# A nanobody against the helical face of a Flaviflexus lipoprotein

The surface covered by the binder is mostly helical, with a short loop at one side, and mixes hydrophobic side chains with polar and charged ones. It belongs to a lipoprotein from Flaviflexus, and the sequence shown may be one domain of that protein. The binder is a nanobody of 121 residues. All structures and changes in binding described here are computed, not measured.

Target: MKRLIWLLAVGSLAACSSSETGGDAEACAQADEVVSQVREYRGIGMLTDEQANTATQWEFTLAEASVLATDHDLATTIRDLADASGNVAQHFDNEAAYATFEEIAGTLDSQCD

Starting nanobody: QVQLVETGGGLVQPGGSLRLSCAASGFPFGLYIMGWARQVPGKGLEWVSYIDTDGTPNYQDSVKGRFTISRDNAKSTVYLQMNSLKPEDTAVYYCATFVLLFSGELRMLSWGQGTQVTVSS

In silico complex, binder last:
């Protein structure tokens, strides 16, 4: 016998209203896209010239995202992430630079829950 | 949303003074480099002055000694006092947020609608 599954979508519509606090949510979304790309490029190991050029945009993209945030701690984290991404882009083989980036990315993840 | 609203522009004679104000809202003002850029007719957009988060001012050579930037974090406001104005200072002045990139490059993040400054006899 198969049970009929009721849709519990009503509660999730309340989460979708975050567009009114959308500056912070948009900042989180844009920052997370950059974090994902940094991790992807780190997994490749050896960047093409095109990928290295793309990496030079990470810092400015994160700085733009930070201005969308209204929360002080979130804006601070994204600004720190921007600086760390600039360091990673210029010193891609530096394990300490990447470790600093990942530490800040962990903080971002907890703030963007 | 970031909002930057410039006021204090107008017409002034050479040697005169103007004080520009920028009211900021929608972001943590104290975390950002604030400043001014201008659009001089025929010359494109150029930065004029910026003030760092610690209050350290920076000036383009062409305005150093004549212009003074300041910020009031309690009022979320940045000011540009412009003295000894010259016809060459005629421009639309924009309040802006800046970022200083790891490379040392200064870039604009957000800017207002601008205020016209005209220096003419």
């Amino acid at each position: 016998m198969k049970r009929l599954i009721w849709l519990l979508a009503v509660g999730s519509l309340a989460a979708c209203s975050s567009s009114e606090t959308g500056g912070d949510a948009e900042a989180c979304a844009q920052a997370d896209e950059v974090v994902s790309q940094v991790r992807e490029y780190r997994g490749i190991g050896m960047l093409t010239d095109e990928q290295a050029n793309t990496a030079t945009q990470w810092e400015f993209t994160l700085a733009e995202a930070s201005v969308l945030a209204t929360d002080h701690d979130l804006a601070t984290t994204i600004r720190d992430l921007a600086d760390a991404s600039g360091n990673v882009a210029q010193h891609f083989d530096n394990e300490a630079a990447y470790a600093t980036f990942e530490e800040i990315a962990g903080t971002l993840d907890s703030q963007c829950d | 949303q970031v909002q930057l609203v410039e006021t204090g522009g107008g017409l002034v004679q050479p040697g005169g003074s103007l004080r520009l104000s920028c009211a900021a809202s929608g972001f943590p003002f104290g975390l950002y480099i604030m400043g001014w850029a201008r659009q001089v007719p025929g010359k494109g957009l150029e930065w004029v002055s910026y003030i760092d988060t610690d209050g350290t001012p920076n000036y383009q050579d062409s305005v150093k000694g004549r212009f003074t930037i300041s910020r009031d974090n309690a009022k979320s406001t940045v000011y540009l006092q412009m003295n000894s104005l010259k016809p060459e200072d005629t421009a639309v002045y924009y309040c802006a947020t800046f970022v200083l990139l790891f490379s040392g490059e200064l870039r604009m993040l957000s800017w207002g609608q601008g205020t016209q400054v005209t220096v003419s006899s």

Numbering runs sequentially along each chain and follows no antibody scheme. In the starting model, the binder's CDR1 loop lies over target Ser66, Val67, Thr70, His72, Ala75 and Arg79. Its CDR3 loop covers target Glu59, Phe60, Ala63, Glu64 and Val67, and reaches Gly86, Asn87 and Gln90. Each round makes a replacement in the binder and compares the result with the parent sequence, the best design up to that point.

## CDR1 beside target His72

In round 1, p.Leu31Gln is predicted to be strongly unfavorable to binding. Leu31 of CDR1 rests against target His72 and Ala75, and its backbone forms a hydrogen bond with target Arg79. With glutamine, the binder has no reliable modelled placement, so there are no new contacts to compare. A polar amide is plausibly a poor substitute for leucine's hydrocarbon on this patch. The parent sequence stays.

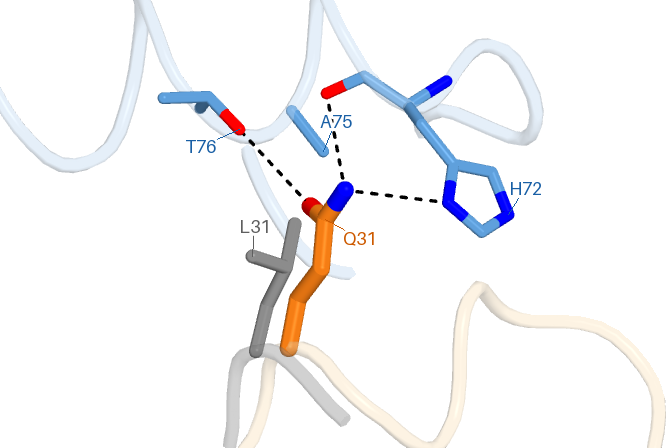
The site of p.Leu31Gln with target His72, Ala75 and Thr76, showing the old side chain in gray, the new one in orange and target residues in blue. These views use one predicted model apiece and draw its polar contacts as dashes; a bond that most other predictions lack is treated as absent in the text.

Under p.Gly30Asp, in round 2, the interface is expected to become stronger. Gly30 has no side chain and makes no consistent contact with the target, whereas aspartate forms a hydrogen bond with target His72. A carboxylate is a good acceptor for a histidine ring NH, and this added bond probably accounts for the gain. Asp30 enters the parent sequence.

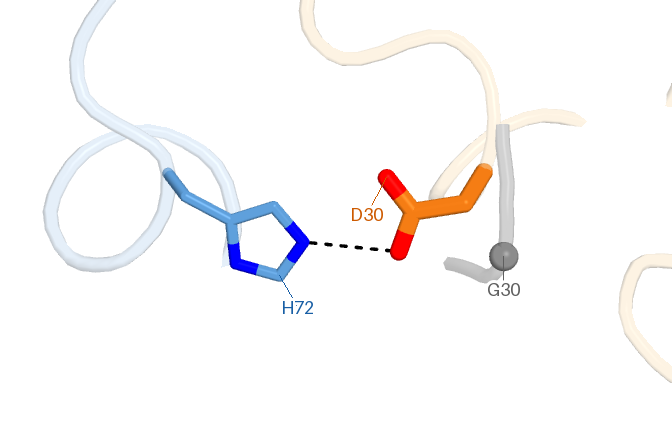
The p.Gly30Asp replacement with target His72.

## Around target Phe60, Val67 and Arg79

Predicted binding strength for p.Arg107Leu, in round 3, is lower than for the parent sequence. Arginine and leucine at this CDR3 position both lie against target Phe60, but with leucine the binder shifts. Binder Val99 leaves target Phe60 and Ala63 for Arg79, and binder Leu109 also loses Phe60. New contacts from binder Met108 and Trp111 to target Leu4 and Trp6 apparently do not compensate. Arginine may help hold CDR3 in register, and it is retained.

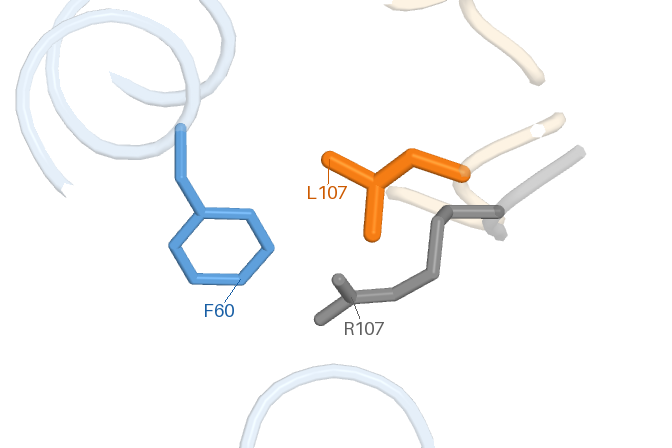
The p.Arg107Leu replacement with target Phe60, with the old binder laid onto the new pose.

In round 4, the prediction is that p.Leu31Met, placed in the parent sequence, is unfavorable to binding. Leu31 now touches target His72, Ala75 and Thr76. Methionine keeps these contacts and also reaches Arg79, but binder Pro28 loses target Thr70, and the hydrogen bond from binder Asp30 to His72 disappears. The longer, more flexible side chain seems to fit at its neighbors' expense. Leu31 stays.

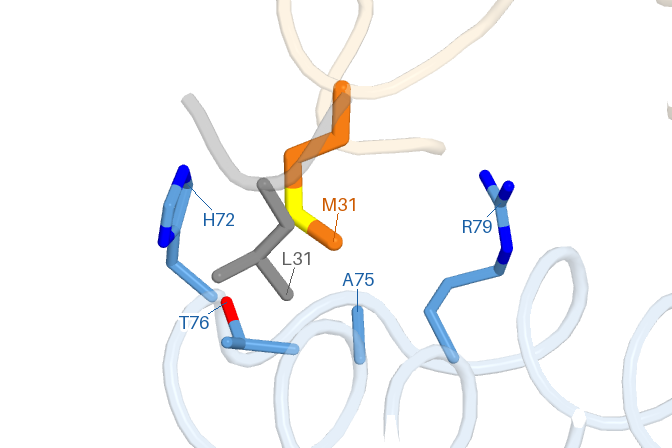
The p.Leu31Met replacement with target His72, Ala75, Thr76 and Arg79.

Round 5 introduces p.Tyr32Phe, under which the modelled interface becomes stronger. Tyr32 of CDR1 hydrogen-bonds to target Ser66, including its backbone, and lies against Val67 and Arg79. Phenylalanine gives up the hydrogen bonds and the Arg79 contact, and simply nestles against Ser66 and Val67. The contacts alone do not explain the gain, though the hydroxyl may cost more to remove from water than its bonds repay. Phe32 is carried forward.

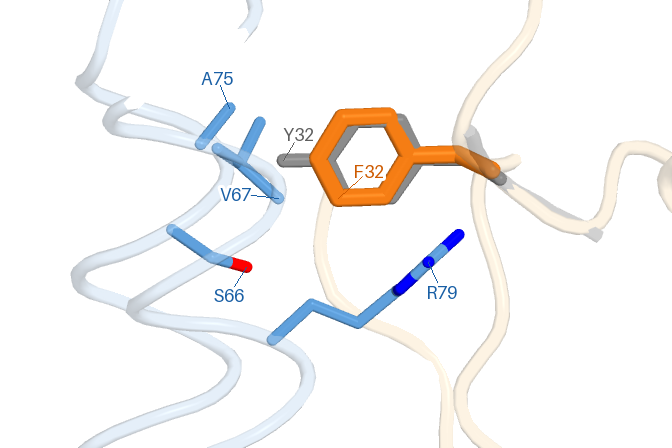
The p.Tyr32Phe replacement with target Ser66, Val67, Ala75 and Arg79.

For p.Met108Pro, in round 6, computed binding strength falls below that of the parent sequence. Either residue at this CDR3 position only grazes target Phe60, and the differences appear elsewhere. Binder Phe32 gains target Arg79 and binder Leu101 gains Phe60, while binder Phe27 loses Val67 and the Leu31 backbone loses its hydrogen bond to Arg79. Proline restricts the backbone and may alter how the loops sit. Met108 is kept.

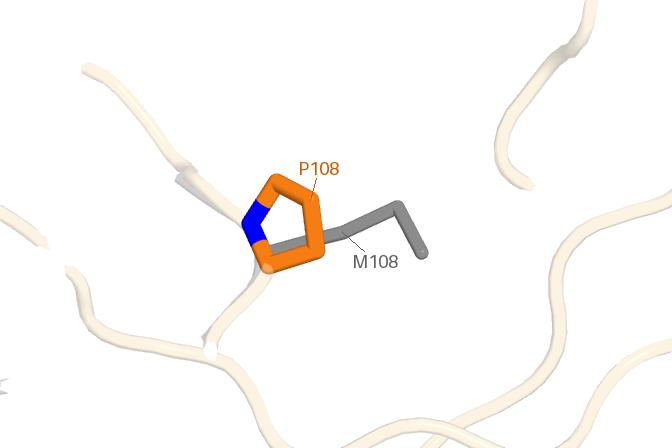
The p.Met108Pro replacement, with no target residue near enough to be drawn.

## CDR3 along the target helices

In round 7, p.Leu101Phe appears highly unfavorable to predicted binding. Leu101 of CDR3 lies against target Glu59, and phenylalanine touches both Glu59 and Phe60. However, the binder moves, and its Val99 loses target Phe60 while its Phe102 loses target His91. The larger ring may fit only by displacing the loop. The parent sequence is unchanged.

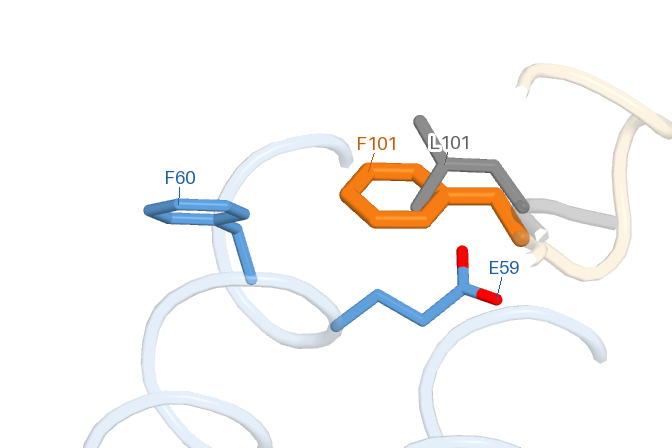
The p.Leu101Phe replacement with target Glu59 and Phe60, with the old binder superposed on the new pose.

Under p.Leu101Ile, in round 8, the interface is expected to become much weaker. Isoleucine keeps the contact with target Glu59, but binder Phe27 loses target Val67, and binder Phe102 again loses His91. These changes do not readily explain so large a drop. Isoleucine matches leucine in size but branches closer to the backbone, so both results at this position suggest a need for leucine's particular shape. Leu101 stays.

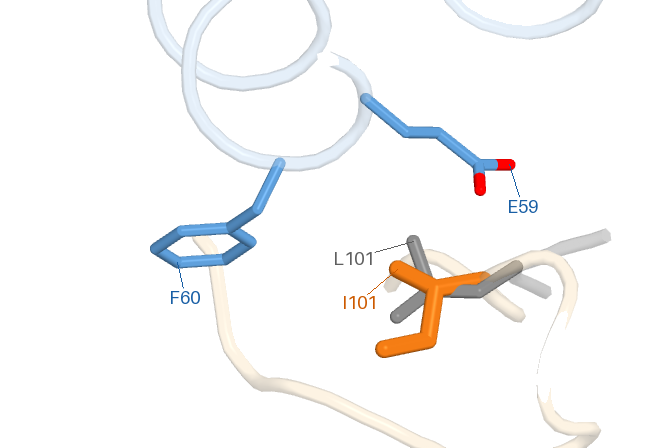
The p.Leu101Ile replacement with target Glu59 and Phe60.

Binding strength for p.Ser103Asn, in round 9, is predicted to be about level with the parent sequence. Serine and asparagine at this CDR3 position each just brush target Gln90. Exchanging small polar residues at the rim probably changes little, and Ser103 is retained.

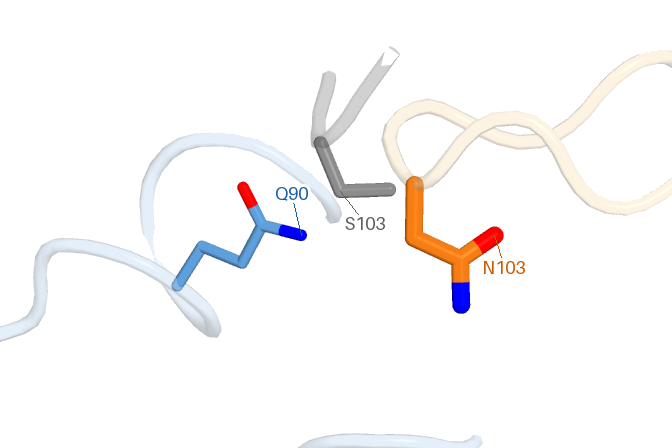
The p.Ser103Asn replacement with target Gln90.

In round 10, p.Leu109His is computed to be very unfavorable to binding. Leu109 of CDR3 spreads across target Phe60, Ala63, Glu64 and Val67, a largely hydrophobic strip on one side of a helix. With histidine, the prediction does not settle on a trustworthy arrangement of the complex. A flat, polar ring is likely a poor match for this strip. Leu109 stays.

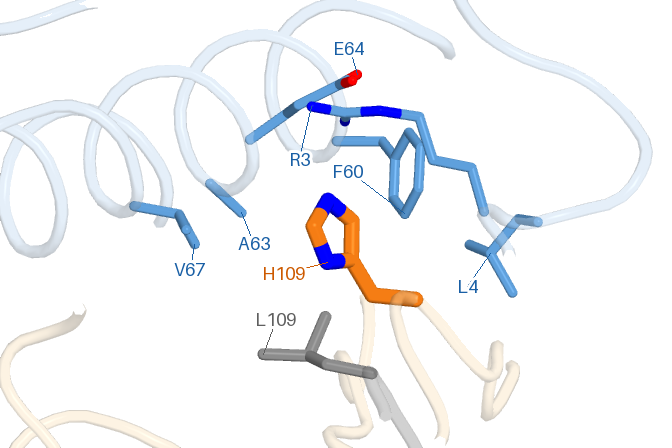
The site of p.Leu109His with nearby target residues, including Phe60, Ala63, Glu64 and Val67.

## The patch at target His72, Ala75 and Thr76

With p.Asp30Leu, in round 11, the modelled interface becomes far weaker. Binder Asp30 hydrogen-bonds to target His72, while leucine cannot form that bond and hardly reaches the ring. Since aspartate also outperforms glycine, the position seems to reward a polar partner for the histidine more than mere bulk. Asp30 remains.

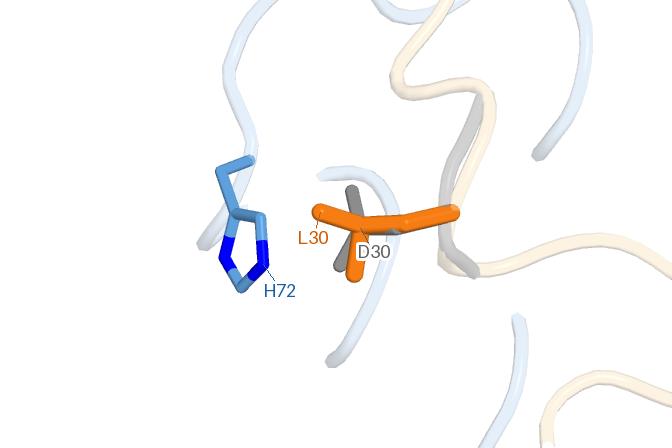
The p.Asp30Leu replacement with target His72, with the old binder laid onto the new pose.

Predicted binding for p.Leu31Ser, in round 12, is much weaker than for the parent sequence. Serine preserves the backbone hydrogen bond to target Arg79 but loses leucine's packing against His72, Ala75 and Thr76. Farther away, binder Phe102 loses target His91. The backbone bond is apparently not enough. Together with glutamine and methionine, this result points to a site that suits a branched hydrophobic side chain, and Leu31 is kept.

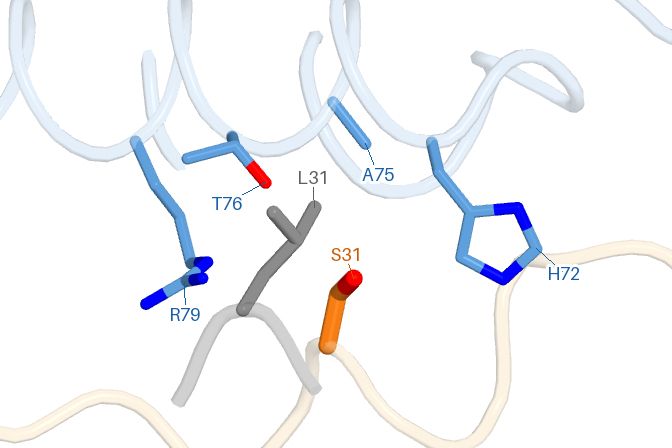
The p.Leu31Ser replacement with target His72, Ala75, Thr76 and Arg79.

## CDR3 across the face from target Glu59 to His91

In round 13, it seems that p.Leu109Met is unfavorable to predicted binding. Methionine touches target Phe60, Ala63, Glu64 and Val67 just as leucine does, and binder Leu101 gains Phe60, so the contacts do not account for the decline. Methionine's flexibility may make it costlier to hold in place. It does less predicted harm than histidine, consistent with a hydrophobic site, but Leu109 stays.

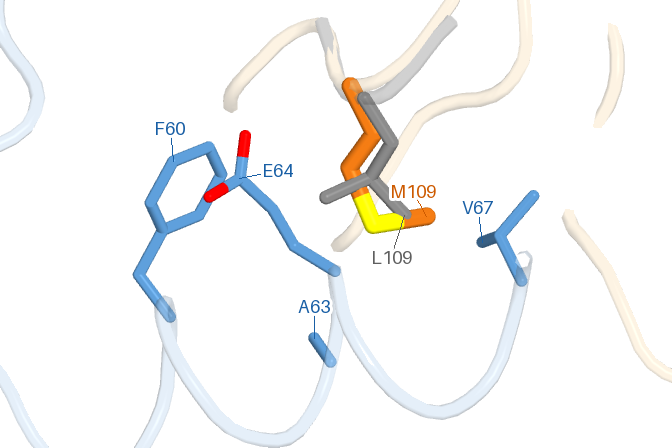
The p.Leu109Met replacement with target Phe60, Ala63, Glu64 and Val67.

Under p.Phe102Arg, in round 14, the interface is predicted to become stronger. Phe102 of CDR3 lies against target Gly86, Asn87, Gln90 and His91, and its backbone hydrogen-bonds to Glu59. Arginine keeps that bond and packs against Glu59, Asp83, Gly86 and Asn87. It also forms a salt bridge with Asp83 and hydrogen bonds with Asn87 and Gln90, although the His91 contact is gone. Nearby, binder Leu101 gains target Phe60 and binder Leu109 loses Val67.

This part of the target offers carboxylates and amides, which a phenyl ring can only cover. Arginine's positive charge and hydrogen-bond donors complement them, which is the likely source of the gain. Arg102 joins the parent sequence.

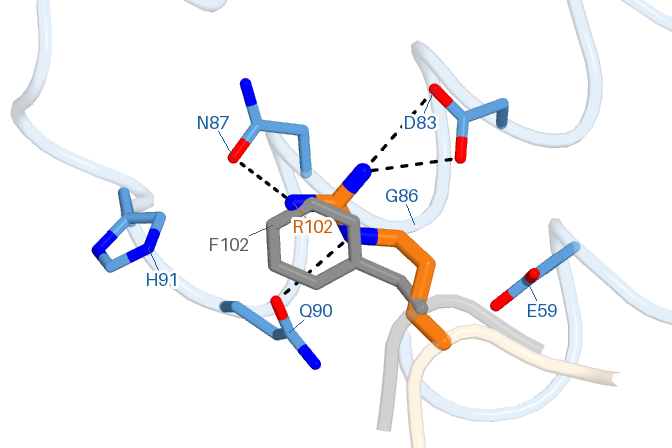
The p.Phe102Arg replacement with target Glu59, Asp83, Gly86, Asn87, Gln90 and His91.

## The target's Ser66 helix and its surroundings

Computed binding strength for p.Phe32Trp, in round 15, is lower than for the parent sequence. Tryptophan rests on target Ser66 and Val67 as phenylalanine does. Binder Arg102 gains packing against target Gln90, but within CDR1, Phe27 loses target Val67 and Leu31 loses Thr76. The larger ring may crowd its own loop. Phenylalanine, the smallest and least polar of the aromatics tried here, is retained.

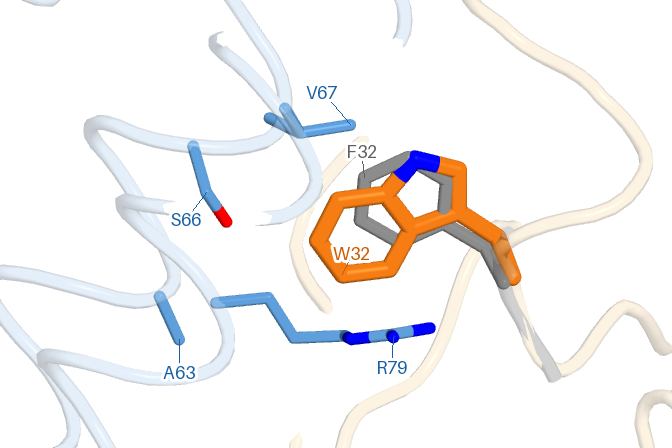
The p.Phe32Trp replacement with target Ala63, Ser66, Val67 and Arg79.

In round 16, p.Pro28Ala is predicted to be essentially inconsequential for binding. Pro28 of CDR1 touches target Thr70, in the short loop, along with His72 and Ala75. Alanine keeps only His72, the binder shifts, and its Leu109 regains target Val67. The lost contacts may be minor, or may be offset by the new one. Pro28 stays.

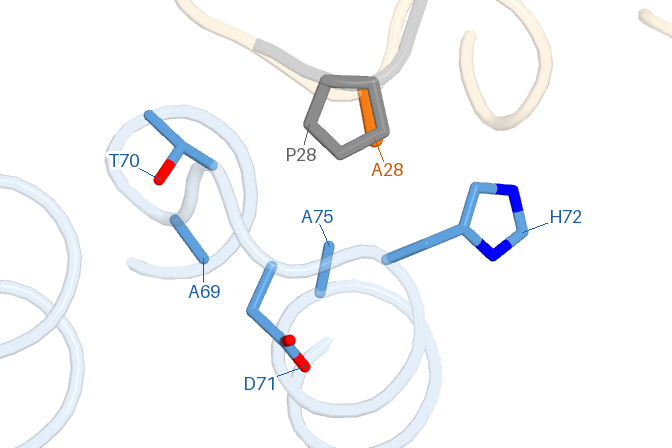
The p.Pro28Ala replacement with target Ala69, Thr70, Asp71, His72 and Ala75.

Under p.Val99Tyr, in round 17, the modelled interface becomes neither clearly stronger nor weaker. Val99 of CDR3 sits against target Phe60 and Ala63. Tyrosine leaves Phe60, packs against Glu59, Ala63 and Ala82, and forms a hydrogen bond with Glu59. Binder Arg102 also gains packing against target Gln90, and binder Leu109 regains Val67. The exchange appears roughly even, and Val99 is kept.

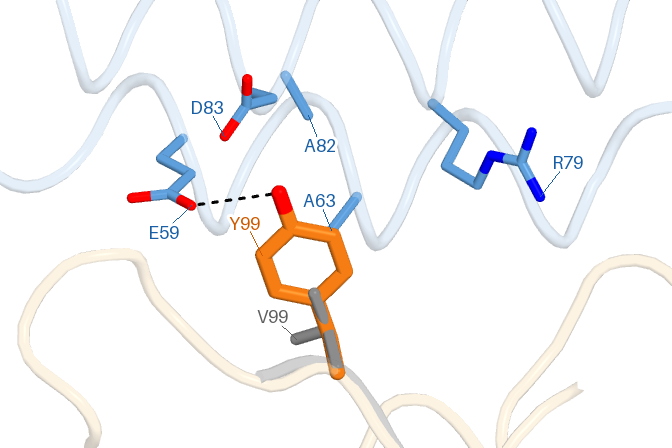
The p.Val99Tyr replacement with target Glu59, Ala63, Arg79, Ala82 and Asp83, with the old binder superposed on the new pose.

## The interface as a whole

The best design overall is p.Gly30Asp + p.Tyr32Phe + p.Phe102Arg. It is predicted to bind far better than the starting nanobody, and its interface is modelled with confidence.

Final nanobody: QVQLVETGGGLVQPGGSLRLSCAASGFPFDLFIMGWARQVPGKGLEWVSYIDTDGTPNYQDSVKGRFTISRDNAKSTVYLQMNSLKPEDTAVYYCATFVLLRSGELRMLSWGQGTQVTVSS

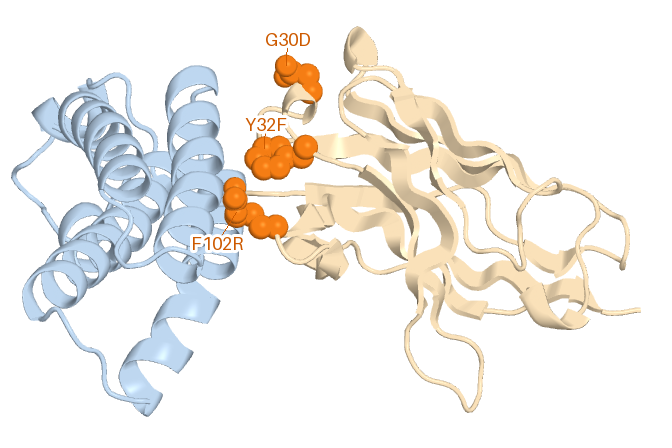
The whole final complex, with the target in pale blue, the binder in pale orange and the side chains that differ from the start as orange spheres.

The predictions favor a binder with closely fitted hydrophobic contacts and specific polar partners beside them. Leucine is preferred at binder position 31 against target His72, Ala75 and Thr76, at 101 against Glu59 and Phe60, and at 109 on the strip around Phe60 and Ala63. Position 32 does best with phenylalanine over target Ser66 and Val67. The polar partners are binder Asp30, for target His72, and binder Arg102, for target Asp83, Asn87 and Gln90. Arginine is also preferred to leucine at binder position 107, beside target Phe60.

The predictions argue against polar side chains at binder positions 31 and 109, and against even conservative hydrophobic substitutes for the leucines at 31, 101 and 109. They also disfavor leucine at 30, tyrosine or tryptophan at 32, and proline at 108. Positions 28, 99 and 103 tolerate the replacements tried, with no predicted gain. Throughout, an added contact is best judged by what happens to the surrounding ones, since the predictions tend to favor side chains that meet the target without unseating their neighbors.